The target is the FKBP-type PPIase domain of trigger factor from Mycoplasmopsis synoviae: GDEVLFDFKGYIDGEAFEGGEAEDYSLVLGSAQFIAGFEEQLLGKKAGWKGEIKATFPSTYYVKNYRDKEATFEINLKEVRRVNSL

The starting binder is a 126-residue nanobody: QVQLQESGGGLVQAGGSLRLSCAASERTKSIAIVGWFRQGPGKEREFAAAIYRYDGSTYYADSVKGRFTISRDNDKNTVYLQMNSLKPDDTAVYYCAAIPGPRSGDVDDESTYSYWGQGTQVTVSS

Computed backbone of the complex, before any changes:
Amino acid sequence: GDEVLFDFKGYIDGEAFEGGEAEDYSLVLGSAQFIAGFEEQLLGKKAGWKGEIKATFPSTYYVKNYRDKEATFEINLKEVRRVNSL
Amino acid sequence: QVQLQESGGGLVQAGGSLRLSCAASERTKSIAIVGWFRQGPGKEREFAAAIYRYDGSTYYADSVKGRFTISRDNDKNTVYLQMNSLKPDDTAVYYCAAIPGPRSGDVDDESTYSYWGQGTQVTVSS
Repeated sequence: GDEVLFDFKGYIDGEAFEGGEAEDYSLVLGSAQFIAGFEEQLLGKKAGWKGEIKATFPSTYYVKNYRDKEATFEINLKEVRRVNSL
Repeated sequence: QVQLQESGGGLVQAGGSLRLSCAASERTKSIAIVGWFRQGPGKEREFAAAIYRYDGSTYYADSVKGRFTISRDNDKNTVYLQMNSLKPDDTAVYYCAAIPGPRSGDVDDESTYSYWGQGTQVTVSS
């Protein structure tokens, strides 16, 4: 899948949570590296897209306080690159 | 972009101690977990220890429990690995690694970690 460079900031019940934000994060879409449903919502978006996505932490998540919580992530999609672009 | 830099490695006699440091180049708001992995000669990289940023929970591989202690200093964006009672089998390159919050996976699985340091060599002589 495509490699994206983006900022994100996550909220649970309207409150920002620890580890829930980053700037200039690189991710290969479809790699299953983020919680389920997250990466799919970035498929087909173009550089410059800003919006919200929602994803739910699994019941087995390693941070106990986030288990089964739905988070809303504010996204700023900065770059979209094909795999193997350097 | 988060960069991690390990320090504190070196040569030590069996039974000795070392403290490793892992400094992050950016604010730790994007980092939920910091972990240490190690790779001995001819071996695959394996988990050693990890610490959750805000609940303080620690995890240790069985091979280091009771001998290694992970801790952190949030004001310095630094995590420490205190290694006591070192054995020749602890000889390895030690890597600091970090997880942003929304990552899936397990804390002891290296594929869960997004950011990696360059490694620092620890050599324990018999």

Numbering runs sequentially along each chain, not by an antibody scheme. All structures and effects on binding are computed, not measured.

The site centres on an aromatic pocket lined by target F8, F34 and F73. The binder's CDR3 loop places P102 there, while its R103 and S104 hydrogen-bond to the rim around target Q33. CDR1 lies along the target loop containing G19 and E21, CDR2 meets the acidic target E18, and binder I33 and I99 rest against target Y62. This nanobody is the first working design, the standard against which substitutions are judged.

## Trial 1: position 102

Changing P to W at position 102 reduces predicted binding. Proline sits among the pocket's phenylalanines and makes a backbone hydrogen bond with target I35, whereas the tryptophan variant cannot be placed reliably. The pocket probably suits a compact ring better than a bulky one.

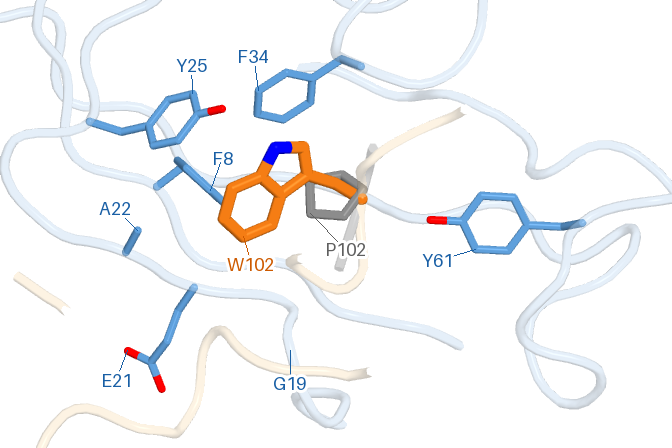
P to W at position 102, with the old side chain gray, the new one orange and target residues, including F8, Y25 and F34, blue. Here and below, any dashes link polar atoms that lie close in one sampled model; a bond that most other predictions lack is treated as absent in the text.

## Trial 2: positions 29, 100 and 111

With K to R at position 29, P to T at position 100 and S to R at position 111, the nanobody is predicted to bind much more tightly. In CDR1, R29 keeps the backbone bond to target G19, reaches target A16 and forms a salt bridge with target E21. In CDR3, T100 replaces proline's packing against target Y25 with a backbone hydrogen bond. Position 111 makes no lasting contact in either form, though binder T112 now meets target Y62. Credit cannot be divided among the three, and all enter the working design.

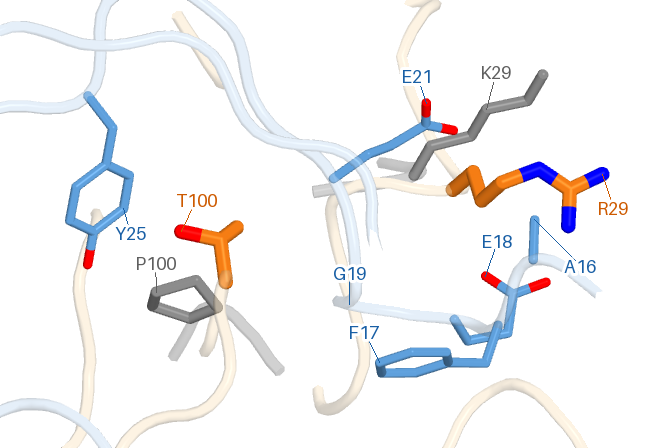
K to R at position 29 and P to T at position 100, with target A16, G19, E21 and Y25.

## Trial 3: positions 31, 105 and 106

Combining I to H at position 31, G to I at position 105 and D to L at position 106 greatly reduces predicted binding. Binder I31 only grazes target E18 and G19, the other two graze target Y62, and the variant has no dependable placement. Such light contacts explain little, although replacing a flexible glycine may distort CDR3.

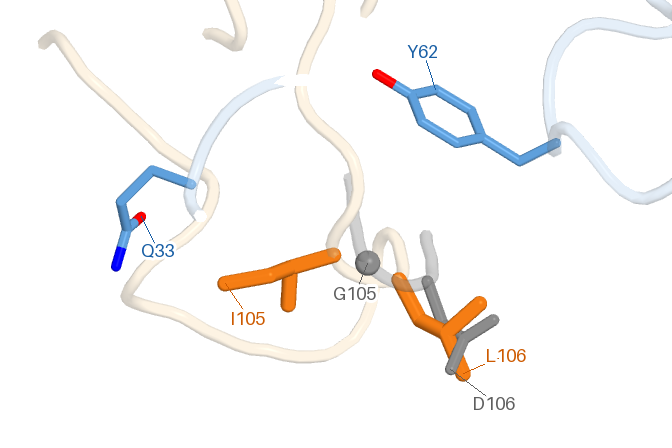
G to I at position 105 and D to L at position 106, with target Q33 and Y62.

## Trial 4: positions 55, 102 and 103

A variant with D to S at position 55, P to Y at position 102 and R to M at position 103 is predicted to bind far more weakly. No convincing complex emerges. Binder D55 is peripheral, but P102 fills the pocket and R103 hydrogen-bonds to target Y25 and Q33. Tyrosine may be too large, and methionine lacks arginine's hydrogen-bond donors, so either could contribute.

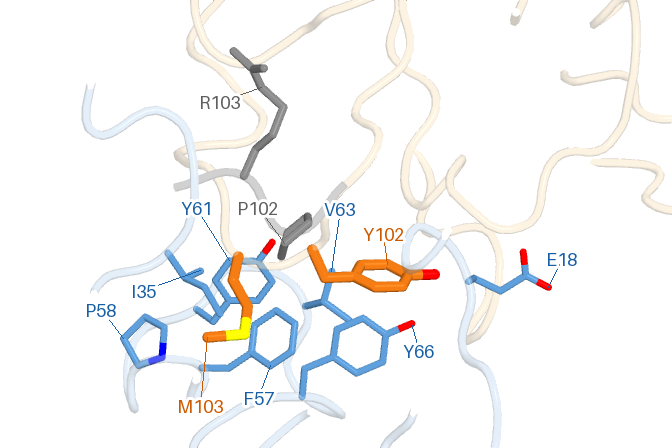
P to Y at position 102 and R to M at position 103, overlaid on the earlier design's pose, with target I35, F57 and Y61.

## Trial 5: position 29

R to V at position 29 leaves predicted binding about unchanged. Valine gives up the salt bridge to target E21 and touches target A22 instead. Binder S30 takes over the backbone bond to target G19, and binder T28 pairs with target E23, suggesting that CDR1 compensates by shifting. The working design keeps arginine.

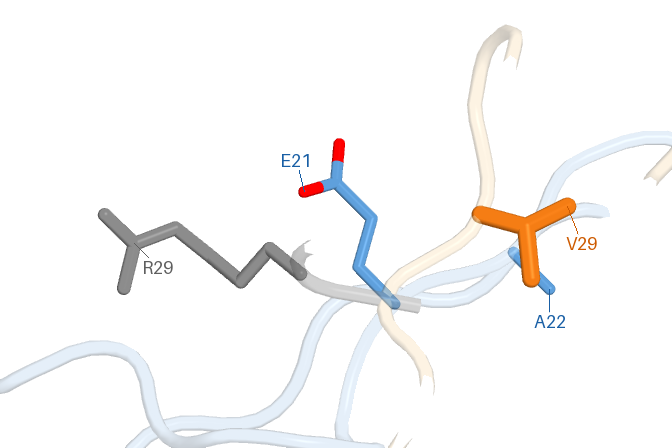
R to V at position 29, with the old binder overlaid on the new pose beside target E21 and A22.

## Trial 6: position 54

Y to S at position 54 improves predicted binding. The CDR2 tyrosine lies against target E18, whereas serine only brushes target E18, V63, N65 and Y66. Nearby, binder Y52 switches its hydrogen bond from target Y66 to the backbone of target Y62, replacing binder Y59 there. Removing a large ring may let CDR2 settle more favorably. The serine is carried forward.

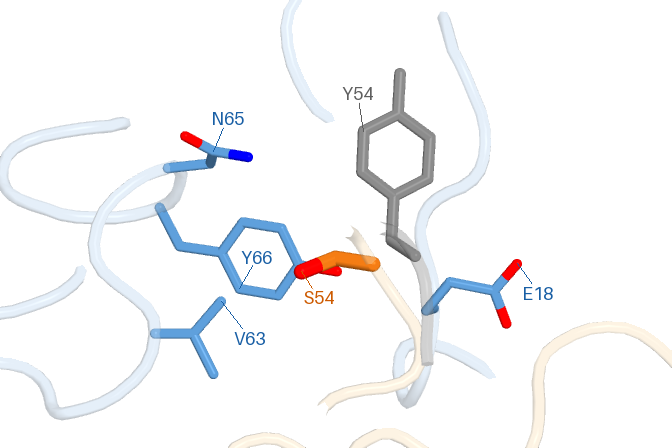
Y to S at position 54, with target E18, V63, N65 and Y66.

## Trial 7: position 31

With I to L at position 31, the nanobody is predicted to bind more weakly. Both isomers hardly reach target E18 and G19, but binder Y52 and Y59 revert to their earlier partners, and binder R29 loses a backbone bond to target G20. The branching of isoleucine may therefore help position the loops, and I31 stays.

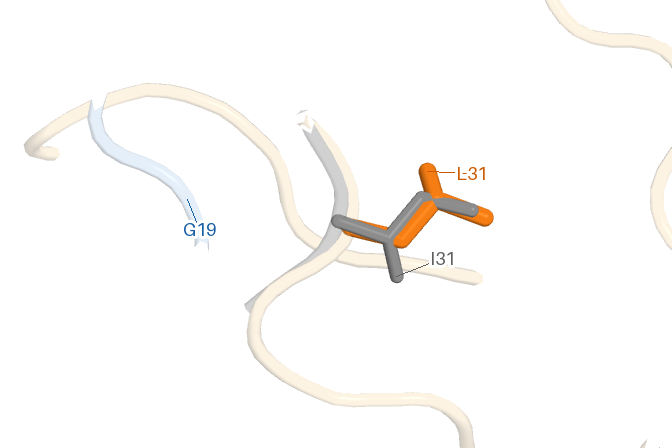
I to L at position 31, beside target G19.

## Trial 8: position 29

After R to K at position 29, predicted binding is essentially the same. Lysine, also long and positive, keeps the contacts with target A16, F17 and E18 and the backbone bonds to target G19 and G20. Arginine is retained but appears dispensable here, hinting that the gain in trial 2 owes more to the other substitutions.

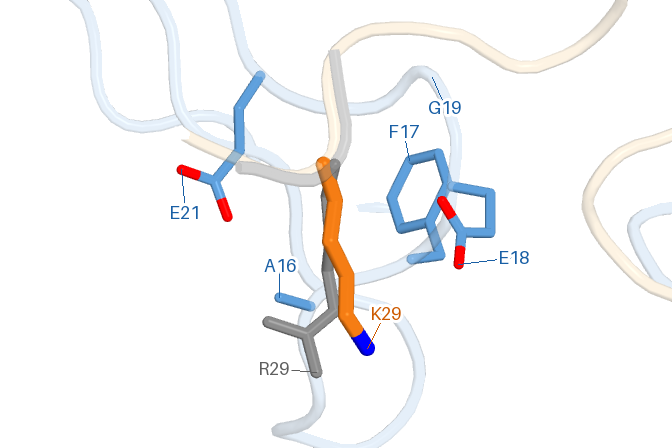
R to K at position 29, with target A16, F17, E18, G19 and E21.

## Trial 9: position 53

R to H at position 53 gives a design predicted to bind more tightly. Either side chain rests against target E18, but with histidine present, the binder's framework residue K76 forms a salt bridge to that glutamate. The shorter side chain may give the lysine access to the charge. H53 joins the working design.

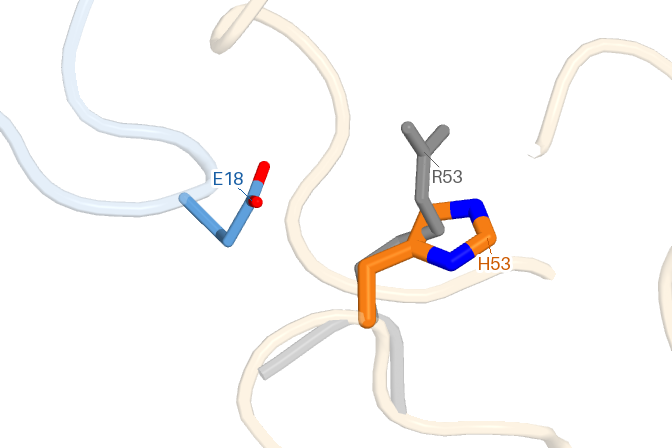
R to H at position 53, beside target E18.

## Trial 10: positions 54, 103 and 104

Together, S to F at position 54, R to I at position 103 and S to P at position 104 sharply reduce predicted binding. The variant finds no reliable position on the target. Phenylalanine restores bulk where serine meets target Y66, isoleucine cannot reproduce arginine's side-chain hydrogen bonds, and proline lacks the amide hydrogen that serine may use to pair with target Q33. Any of these could be responsible.

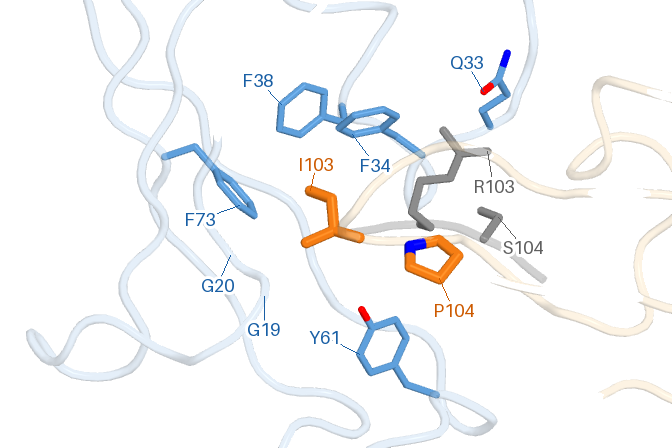
R to I at position 103 and S to P at position 104, with target Q33, F34 and Y61.

## Trial 11: positions 32, 52 and 103

With A to H at position 32, Y to N at position 52 and R to V at position 103, predicted binding is greatly reduced. Binder H32 gains contacts with target E18, Y62, V63 and Y66. However, binder N52 loses the bond to the target Y62 backbone, and binder V103 keeps its packing and backbone bonds but loses the side-chain bonds to target Y25 and Q33. The new contacts apparently fail to offset these losses, or are themselves crowded.

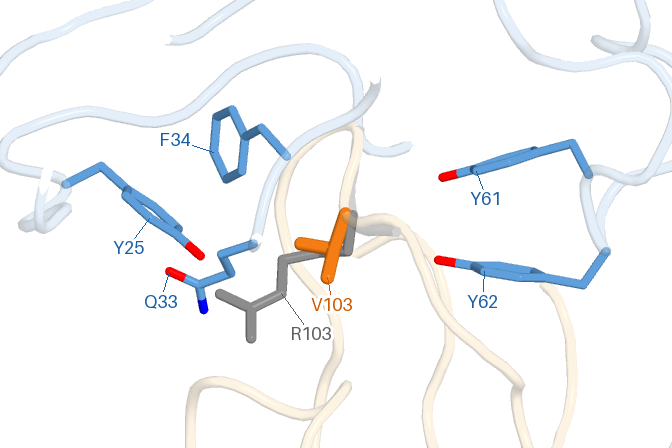
R to V at position 103, with target Y25, Q33, F34, Y61 and Y62.

## Trial 12: position 52

On its own, Y to H at position 52 yields a nanobody predicted to bind much more weakly. Histidine still touches target V63 but makes no bond to the target Y62 backbone, probably because it lacks the reach of tyrosine's hydroxyl. Binder Y59 takes up that bond, apparently a poor substitute, and binder H53 loses contact with target E18. The working design keeps Y52.

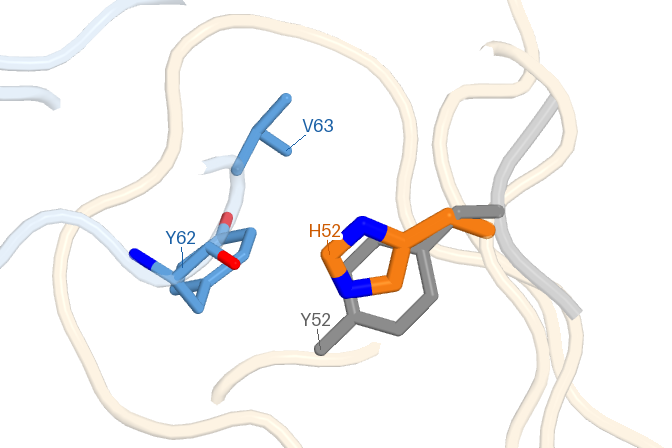
Y to H at position 52, with target Y62 and V63.

## Trial 13: positions 30, 32 and 100

S to L at position 30, A to G at position 32 and T to V at position 100 jointly cause a large drop in predicted binding. Leucine trades a hydrogen bond to the target E21 backbone for simple packing, while neighboring binder R29 loses contacts with target A16, G20 and E21. Glycine remains marginal to the interface, and valine preserves threonine's contacts with target Y25. The contact changes point to CDR1, though no substitution is isolated.

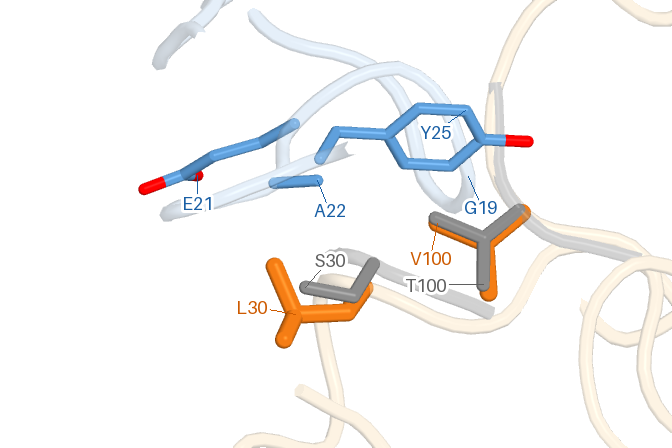
T to V at position 100 and S to L at position 30, with target G19, E21, A22 and Y25.

## Trial 14: positions 27, 99 and 103

Given R to S at position 27, I to S at position 99 and R to F at position 103, the binder is predicted to bind far more weakly. Its placement becomes uncertain. Binder R27 has no persistent contact to lose, so likelier causes are the removal of isoleucine's hydrophobic surface from target Y62 and the loss of binder R103's hydrogen bonds.

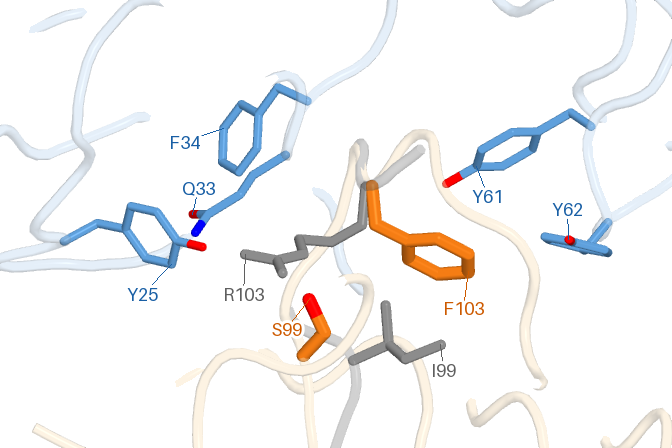
R to F at position 103 and I to S at position 99, with target Y25, Q33 and Y62.

## Trial 15: position 28

T to N at position 28 makes no appreciable difference to predicted binding. Threonine skims target E18 and E21, and asparagine skims only the latter. This edge position seems to accept either small polar residue, and threonine stays.

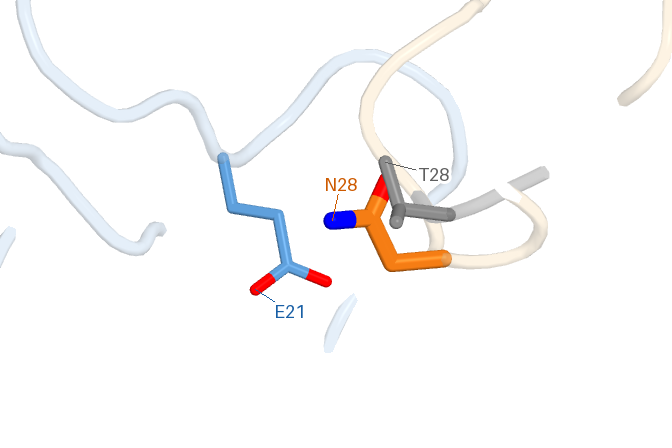
T to N at position 28, beside target E21.

## Trial 16: position 115

With Y to F at position 115, predicted binding is about unchanged. Both rings lie against target Y25, suggesting that the hydroxyl contributes little. The working design keeps tyrosine.

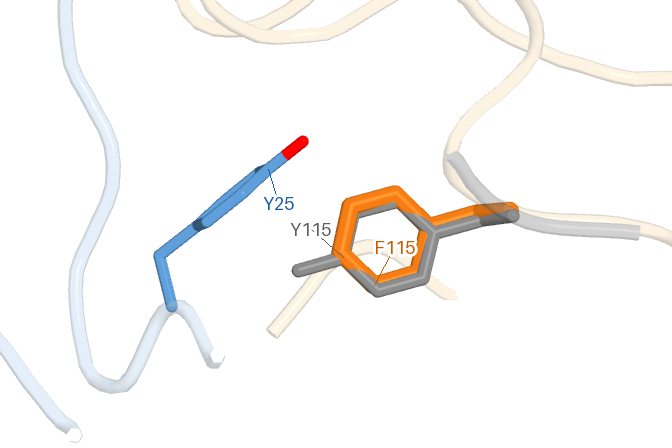
Y to F at position 115, beside target Y25.

## The final design and what the target wants

The best design comes from trial 9 and is predicted to bind much more tightly than the start, with a confidently modelled interface. Its new residues are R29, H53, S54, T100 and R111: QVQLQESGGGLVQAGGSLRLSCAASERTRSIAIVGWFRQGPGKEREFAAAIYHSDGSTYYADSVKGRFTISRDNDKNTVYLQMNSLKPDDTAVYYCAAITGPRSGDVDDERTYSYWGQGTQVTVSS

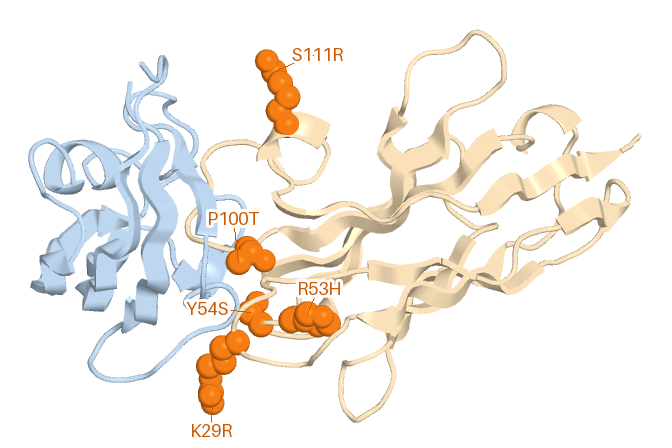
The final complex, with the target pale blue, the binder pale orange and side chains that differ from the start as orange spheres.

The predictions favor a CDR3 with compact P102 in the aromatic pocket and R103 and S104 hydrogen-bonding to its rim. Large aromatics at position 102 fare poorly. So does every variant lacking R103, although each also carries other substitutions. Alongside, the favored binder sets hydrophobic I33 and I99 against target Y62, and T100 and an aromatic residue at position 115 against target Y25.

In CDR2, the predictions favor tyrosine at position 52 reaching the target Y62 backbone, histidine at 53 beside target E18, and small serine at 54. CDR1 holds the target's glycine-rich loop largely through backbone bonds, tolerating arginine, lysine or valine at position 29 but preferring isoleucine to leucine at 31. The modelled results argue against crowding the pocket, shortening binder Y52, or trading hydrogen-bonding side chains at the rim for hydrophobic ones.